Interviewer: A lysine sits among the leucines of a helix in our target, the Toprim domain of recombination protein RecR from Pelodictyon phaeoclathratiforme. The binder facing it is an antibody Fv.

The target sequence is: SVICVVESPVDMLAFEKTGHYKGLYHVLHGVISPLDGIGPDDIKVRELLLRFTMPQSPAVREVVLALNPTIEGETTALYLSKLLKPLGIHVTKIARGIP

The starting design is: VH: QVQLVQSGAEVKKPGASVKVSCKAFGYTFTDSIIHWVRQAPGQGLEWVGWIFPKYGVTNYAQKFQGRVTMTRDTSISTAYMELSRLRSDDTAVYYCARDSEDLSKGLALVYWGQGTMVTVSS VL: DIQMTQSPSSVSASVGDRVTIACRASQSIIIFLNWYQQRPGKAPQLLIYAANKLYSGVPSRFSGSGSGTDFTLTINSLQPEDFATYYCQQGYSLSPTFGGGTKLEIK

A model of the two together, with the target as the first chain:
Amino acid sequence: SVICVVESPVDMLAFEKTGHYKGLYHVLHGVISPLDGIGPDDIKVRELLLRFTMPQSPAVREVVLALNPTIEGETTALYLSKLLKPLGIHVTKIARGIP
Amino acid sequence: QVQLVQSGAEVKKPGASVKVSCKAFGYTFTDSIIHWVRQAPGQGLEWVGWIFPKYGVTNYAQKFQGRVTMTRDTSISTAYMELSRLRSDDTAVYYCARDSEDLSKGLALVYWGQGTMVTVSS
Amino acid sequence: DIQMTQSPSSVSASVGDRVTIACRASQSIIIFLNWYQQRPGKAPQLLIYAANKLYSGVPSRFSGSGSGTDFTLTINSLQPEDFATYYCQQGYSLSPTFGGGTKLEIK
């Protein structure tokens, strides 16, 4: 199964309205922002990582990063990828905006 | 292969500024974070900050906030670190180091420049 | 900032010995702990990433272990080229930090 990572509850609802996704969500409640002093412990990054290390968690081995196409969203995607891949998780980014 | 080549040694007086360059070879410069790390003589490694060249996003150690500026010129694949209001305890070797090319290593400093000695003396 | 505490600060050992070096983080860094070797006059070199994974070209006599806050670097059957200073570094937070280093000296 798959976890779709979004920045906010509004983004989760928008993603849900687009169609066929029936998997799990993780809402970060923010983005990484070095300028604003917002790091992984200021948003729900640690909680995401714990979903893959708990004995009772589903056999989830794929994460879809559905972050906004902003500098902060891209920075967050970079950092999440660097943390998730060492845990053996397949990471896919998807575009949220119109190309 | 991947190589980081730094500018030469600098001797500065207290109160001056220094700008160290780090030219990257052998990879797509905009794809990886560049860290700056210093080492005072006989001392350990101290992280100064990083820059993500694609967007120019920086993050500095709190100790250096307000005195350090990291920039880059993507047209020549070069990162810069400028440290202002120098004092004697800024005397150190300053290294640039590239974050890992693949994403499987977290924030790991894989490729290091040769170091630039900055000496601050009266 | 996440503080990294290394111990011991120095150790004397002989060729062929087994040496362990400890690194403790002030808060959990999960598995995001790296180890570096620095020979005198040289830049550091990555040895181990993600607590226990050997970087390319690193001899198998080096190993790492630990998770959470407590980590160990072990060097089995020391060789002459292993006499150097070793640093741990957390790569979890946006602001990586290094341990104070452990100097490994020949006895």

How do they meet?

Designer: All structures and outcomes here are computed predictions, with no binding measurements behind them. Numbering is sequential along each chain; binder residues are marked heavy or light, and unmarked residues belong to the target. That lysine, K82, pairs with heavy D99. The heavy chain also covers P34, E74 and L78, while the light chain reaches R46, Y79 and L83.

Interviewer: The first trial combines heavy F52->L, heavy S100->W and light L94->V. What happens?

Designer: Heavy F52 rests on L78, heavy S100 hydrogen-bonds to K82, and light L94 touches I32, G39, P40 and Y79. The variant comes out far behind in the prediction. It has no reliable pose, so no single substitution can be blamed.

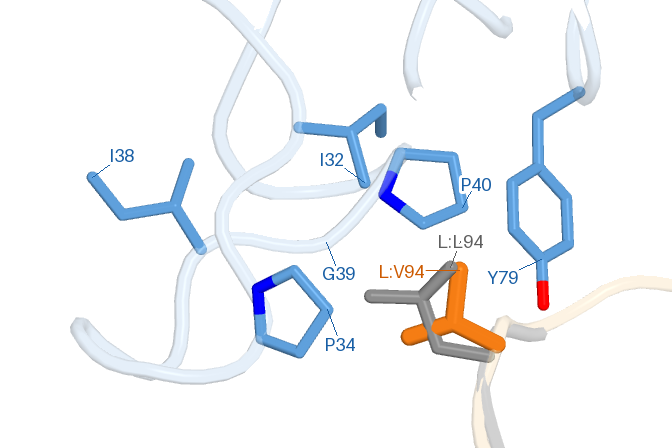
Light L94->V is overlaid on the earlier pose near I32, P40 and Y79, with the old side chain gray, the new orange and target residues blue. In every panel, a dashed line is a polar contact in that particular model; a bond that most other predictions lack is treated as absent in the text.

Interviewer: What about heavy F52->W with heavy S104->V?

Designer: Heavy F52, in CDR-H2, has its L78 contact, while heavy S104, in CDR-H3, grazes K85 and P86. This variant is predicted to bind better and becomes the baseline. The tryptophan spans E74 and L78, whereas the valine still only grazes its neighbours. The larger ring plausibly covers more of the helix, though the pairing leaves the credit uncertain.

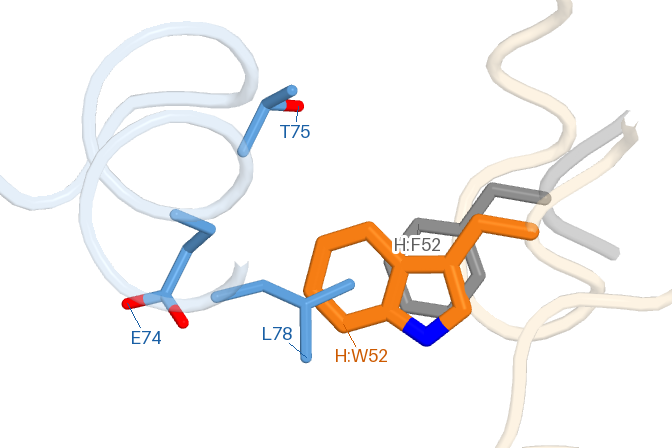
Heavy F52->W is shown beside E74, T75 and L78.

Interviewer: How do heavy W52->L and light F32->Q fare?

Designer: The tryptophan lies against E74 and L78, and light F32, in CDR-L1, against L83, P86 and L87. The modelled interface deteriorates sharply. The leucine keeps only L78; the glutamine keeps L83 and hydrogen-bonds to its backbone. Light Y92 gains L49, but that seems poor compensation for two broad aromatic surfaces.

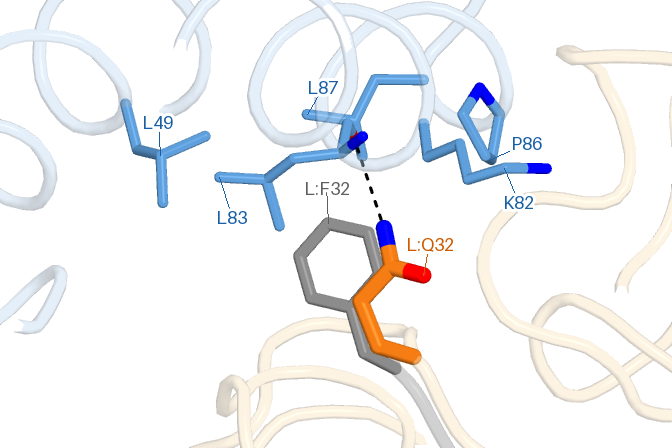
Light F32->Q appears with L83, P86 and L87.

Interviewer: And heavy L107->S alone?

Designer: That CDR-H3 leucine leans on K82. Serine comes out ahead in the prediction and joins the baseline. It hardly reaches K82, while heavy L103 gains contact with L78. Perhaps the smaller, polar side chain lets the loop settle more comfortably against the helix.

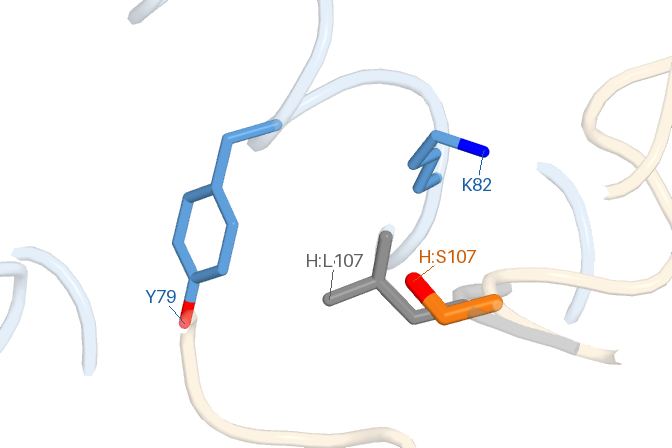
Heavy L107->S is drawn near Y79 and K82.

Interviewer: What follows from heavy W52->T with light F32->V?

Designer: Heavy W52 now covers E74, T75 and L78, and light F32 covers L83, P86 and L87. Predicted binding is much worse. Threonine makes no lasting contact, and valine reaches only L83. Despite gains elsewhere, including heavy W50 against P34, these short branched side chains probably leave too much surface uncovered.

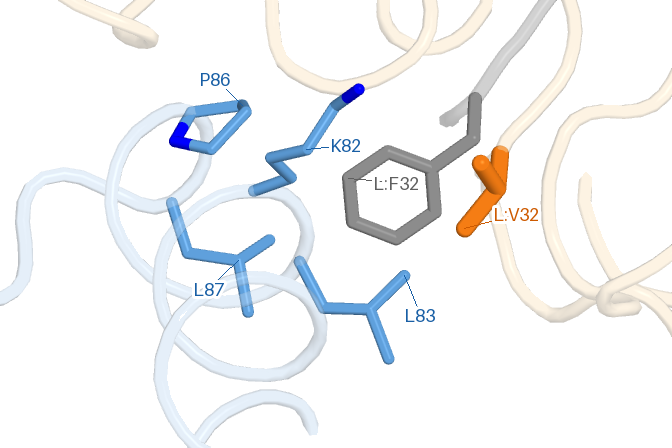
Light F32->V is shown facing L83, P86 and L87.

Interviewer: Suppose the substitutions are heavy W52->H and heavy G106->D?

Designer: The tryptophan sits on E74, T75 and L78, while the CDR-H3 glycine just brushes K82 and P86. The pair falls far behind in the prediction, without a dependable pose. A smaller ring, a side chain crowding the glycine's place, or both could be responsible.

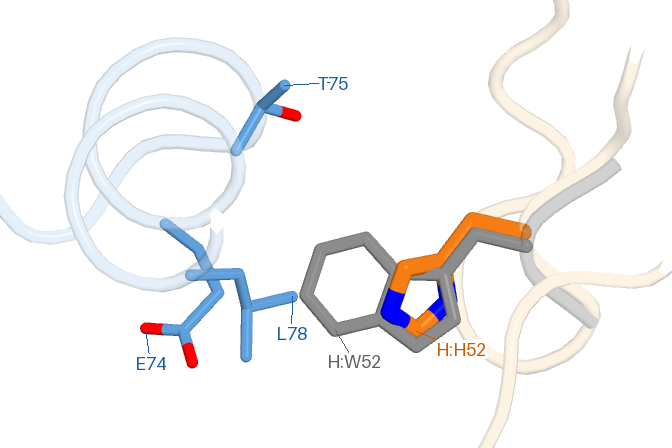
Heavy W52->H appears beside E74, T75 and L78.

Interviewer: What of heavy W52->M, heavy G106->A and light Y92->A?

Designer: The heavy positions start with those same contacts. Light Y92, in CDR-L3, touches R46, L49 and L83 and has a backbone hydrogen bond with Y79. This variant is predicted to bind far worse and cannot be placed with confidence. Removing two aromatics may be costly, but the glycine replacement could also contribute.

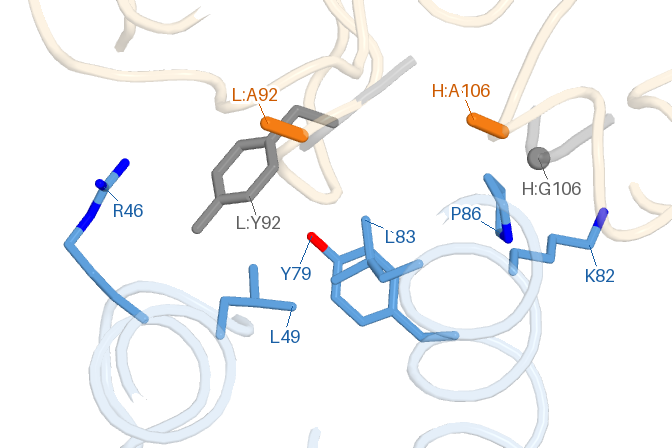
Light Y92->A and heavy G106->A are drawn with R46, Y79, K82, L83 and P86.

Interviewer: And heavy W52->H with light Y92->F?

Designer: The tryptophan covers E74, T75 and L78; the tyrosine meets R46, L49, Y79 and L83. The prediction puts this pair far behind, with no trustworthy pose. Phenylalanine removes only a hydroxyl, and both trials with histidine fare badly, which casts suspicion on the heavy substitution without isolating it.

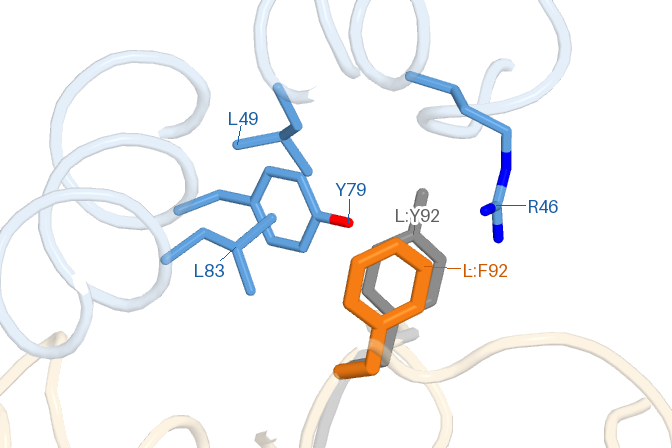
Light Y92->F is overlaid on the earlier pose among R46, L49, Y79 and L83.

Interviewer: Where do heavy L103->P and light N52->K land?

Designer: Heavy L103 touches L78 and K82, while light N52, in CDR-L2, has no consistent partner. The result is about level in the prediction, so the baseline stays. Proline meets S81, K82 and K85, and the new lysine remains unengaged. Heavy S100 gains a backbone hydrogen bond to K82, possibly offsetting the R46 contacts lost by light S28 and light Y92.

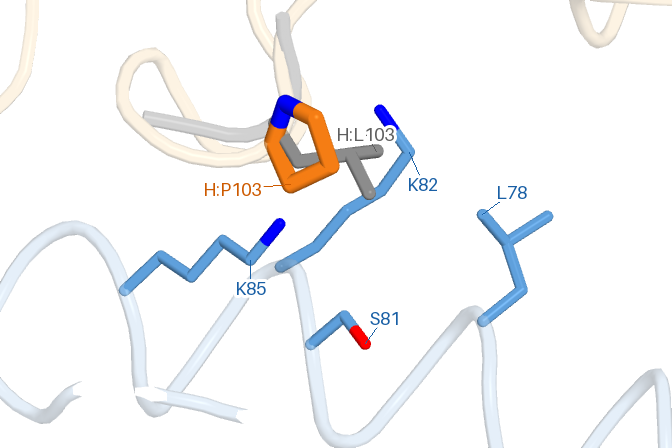
Heavy L103->P is shown with L78, S81, K82 and K85.

Interviewer: How about heavy V104->T with light S93->N?

Designer: The valine skims K85 and P86, and the serine skims Y79. Predicted binding is essentially unchanged, and neither substitution is kept. Threonine has the same faint contacts, and asparagine brushes P40 and Y79. Although contacts shift elsewhere, both positions seem peripheral enough to accept these modest changes.

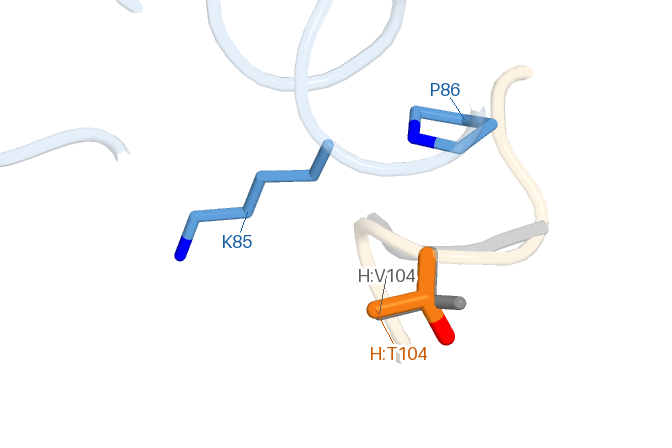
Heavy V104->T appears next to K85 and P86.

Interviewer: What do heavy G106->E and light F32->W do?

Designer: The glycine lies at the edge of K82 and P86; the phenylalanine rests on L83, P86 and L87. The modelled interface deteriorates. Tryptophan trades P86 for L49 and hydrogen-bonds to the backbone of L83, while glutamate finds no stable partner. Heavy L103 loses L78 and K82, suggesting a disturbed CDR-H3, though either substitution could cause that.

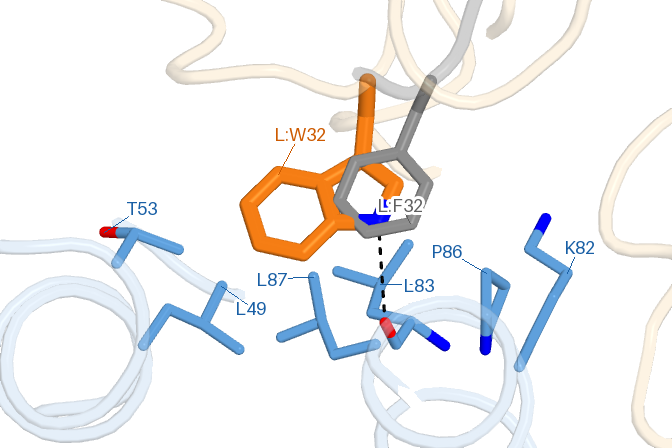
Light F32->W is drawn among L49, L83, P86 and L87.

Interviewer: And heavy D99->G by itself?

Designer: This CDR-H3 aspartate forms the salt bridge with K82. With glycine, the design is predicted to bind much worse, and no reliable pose emerges. Here the cost belongs to one substitution. The likely cause is losing the lysine's charge partner, although glycine may also loosen the loop.

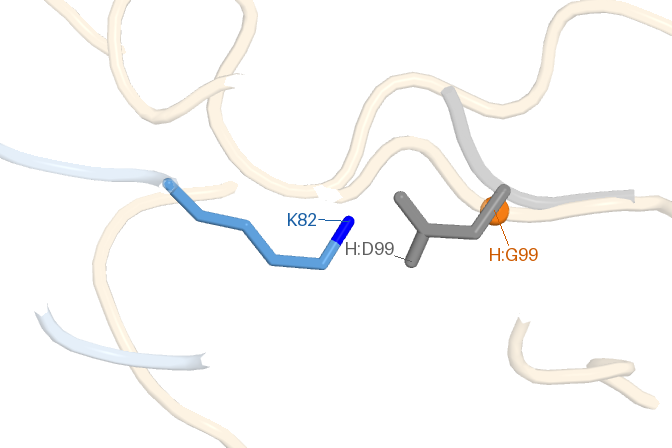
Heavy D99->G is overlaid on the earlier pose beside K82.

Interviewer: What happens with heavy D99->E, light S28->D and light G91->A?

Designer: Heavy D99 pairs with K82, light S28 has a backbone hydrogen bond to R46, and light G91 scarcely meets L83. The modelled interface improves, and all three enter the baseline. Glutamate preserves the K82 salt bridge. Light D28 keeps the hydrogen bond and adds packing and a salt bridge with R46, while alanine stays marginal and heavy V104 settles against K85. Matching both basic residues with acids is a plausible benefit, but the individual contributions are unresolved.

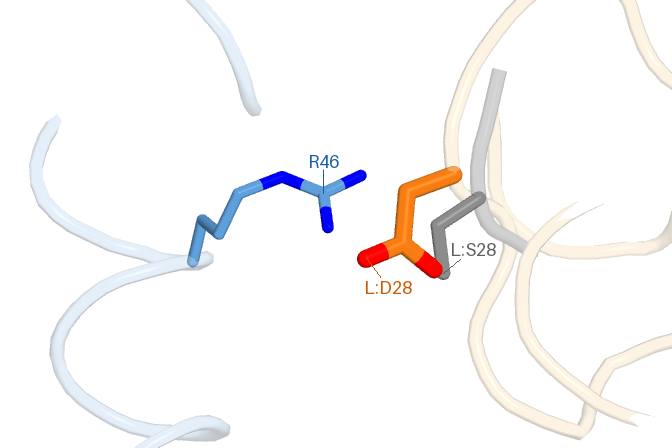
Light S28->D is shown with R46.

Interviewer: How does heavy L103->D with heavy V104->S compare?

Designer: The leucine contacts L78 and K82, and the valine contacts K85. The prediction is roughly a tie, leaving the baseline in place. Aspartate hydrogen-bonds to S81 and forms salt bridges with K82 and K85, serine retains K85, and the loop gains backbone hydrogen bonds to K82. These polar gains may only repay the lost L78 contact and the cost of stripping water from charged groups.

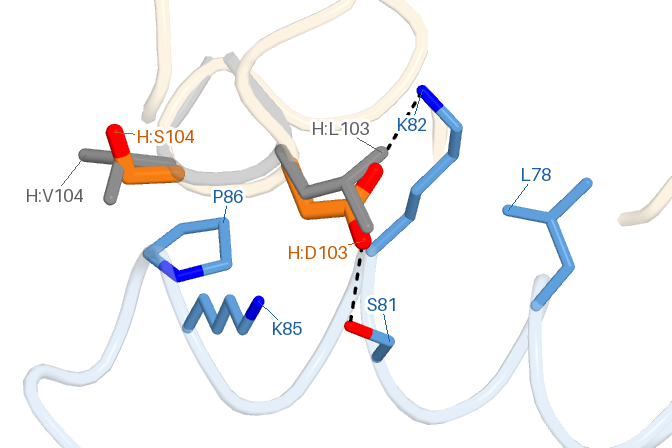
Heavy L103->D and heavy V104->S appear with L78, S81, K82 and K85.

Interviewer: What about light F32->I and light L94->I?

Designer: The phenylalanine covers L83, P86 and L87, and the leucine covers I32, P40 and Y79. The variant is predicted to bind about as well and is not carried forward. Light I94 keeps the same partners, while light I32 holds only L83. The R46 salt bridge goes, but heavy W50 gains P34 and heavy S107 hydrogen-bonds to K82, perhaps compensating. Evidently the prediction can do without a ring at light position 32.

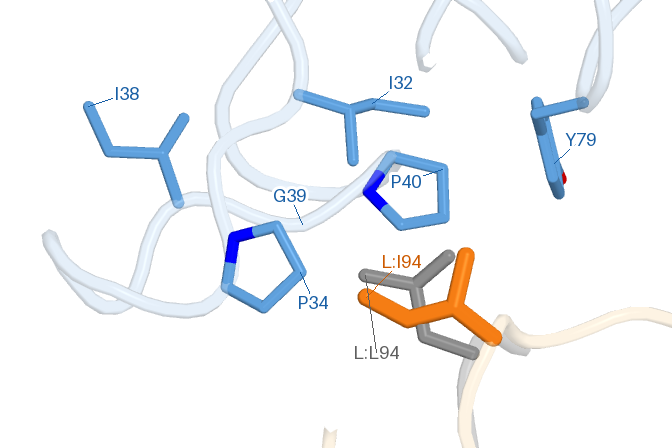
Light L94->I is drawn near the target's I32, P40 and Y79.

Interviewer: And heavy Y55->S, heavy V104->S and light D28->S?

Designer: Heavy Y55 lies on I71 and E74, heavy V104 touches K85, and light D28 pairs with R46. The modelled interface holds about steady, and the baseline stands. Heavy S55 disengages, heavy S104 keeps K85, and light S28 retains only the backbone hydrogen bond. Light Y92 gains P40 and a hydrogen bond to D41, which may balance the losses. The R46 salt bridge therefore looks dispensable.

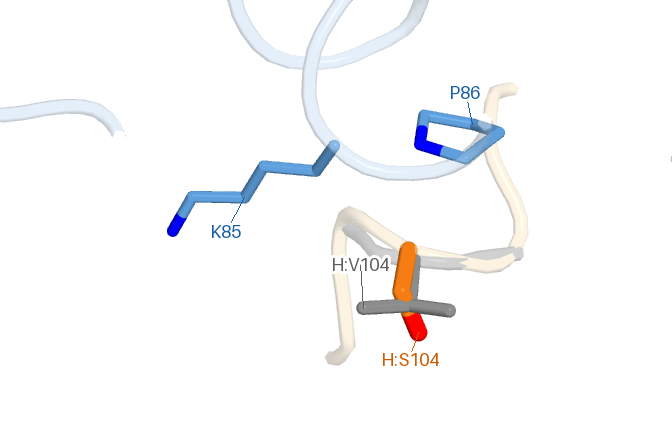
Heavy V104->S is shown beside K85 and P86.

Interviewer: What does heavy G106->Q do alone?

Designer: The glycine makes only glancing contact with K82 and P86. Glutamine comes out behind in the prediction. It does rest against P86, so the contacts don't explain the result. Glycine permits backbone shapes that other residues resist, and this loop may depend on one.

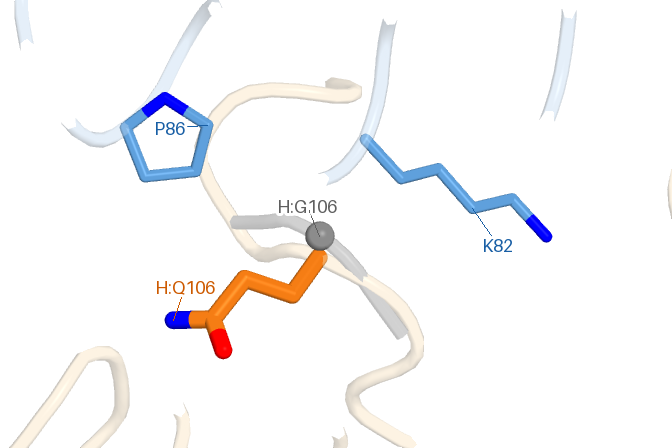
Heavy G106->Q appears with K82 and P86.

Interviewer: How do heavy W52->Y and heavy V57->T fare?

Designer: The tryptophan spans E74, T75 and L78, and the valine, also in CDR-H2, touches P34. The pair is predicted to bind worse. Tyrosine reaches only L78, while threonine leaves P34 and merely grazes I71. Reduced packing at either position could account for it.

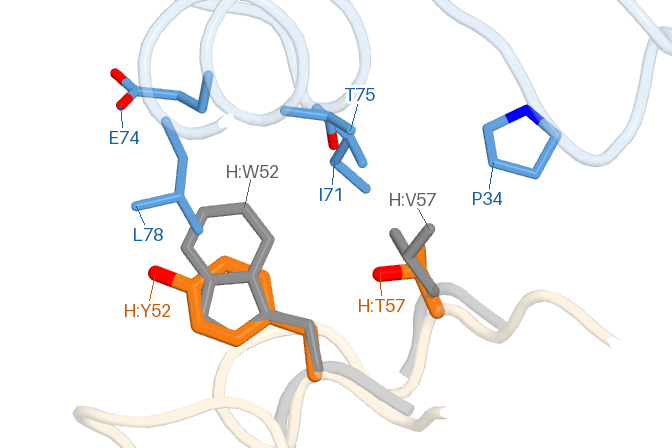
Heavy W52->Y and heavy V57->T are drawn with P34, I71, E74, T75 and L78.

Interviewer: Which design ranks highest overall?

Designer: The baseline carrying heavy F52->W, heavy D99->E, heavy S104->V, heavy L107->S, light S28->D and light G91->A. It comes out far ahead of the start in the prediction, with a confidently modelled interface.

Its sequence is: VH: QVQLVQSGAEVKKPGASVKVSCKAFGYTFTDSIIHWVRQAPGQGLEWVGWIWPKYGVTNYAQKFQGRVTMTRDTSISTAYMELSRLRSDDTAVYYCARESEDLVKGSALVYWGQGTMVTVSS VL: DIQMTQSPSSVSASVGDRVTIACRASQDIIIFLNWYQQRPGKAPQLLIYAANKLYSGVPSRFSGSGSGTDFTLTINSLQPEDFATYYCQQAYSLSPTFGGGTKLEIK

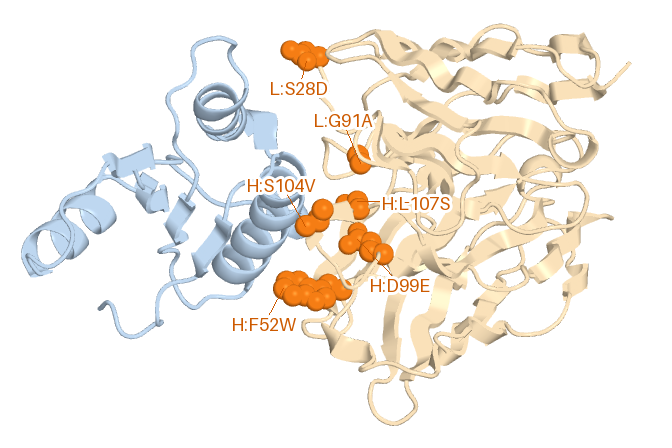
The whole final complex shows the target in pale blue and the binder in pale orange, with side chains that differ from the start as orange spheres.

Interviewer: So what does this target want from a binder?

Designer: The predictions favor an acid at heavy position 99 to pair with K82, and either aspartate or glutamate makes that bridge. They favor tryptophan at heavy 52, spread across E74, T75 and L78. Every variant replacing it falls behind, although each also changes something else. Within CDR-H3, they prefer glycine at heavy 106 and serine over leucine at heavy 107.

On the light chain, the favored design keeps hydrophobic side chains at light 32 and light 94, with tyrosine at light 92 against Y79 and L83. An acid at light 28 suits R46 but appears optional, and heavy 55, heavy 103 and heavy 104 tolerate quite different chemistry in the combinations tried.

The predictions argue against removing the acid facing K82, shrinking the ring over L78, or adding a side chain at heavy 106. Extra contacts alone do not ensure better predicted binding, even when they are salt bridges.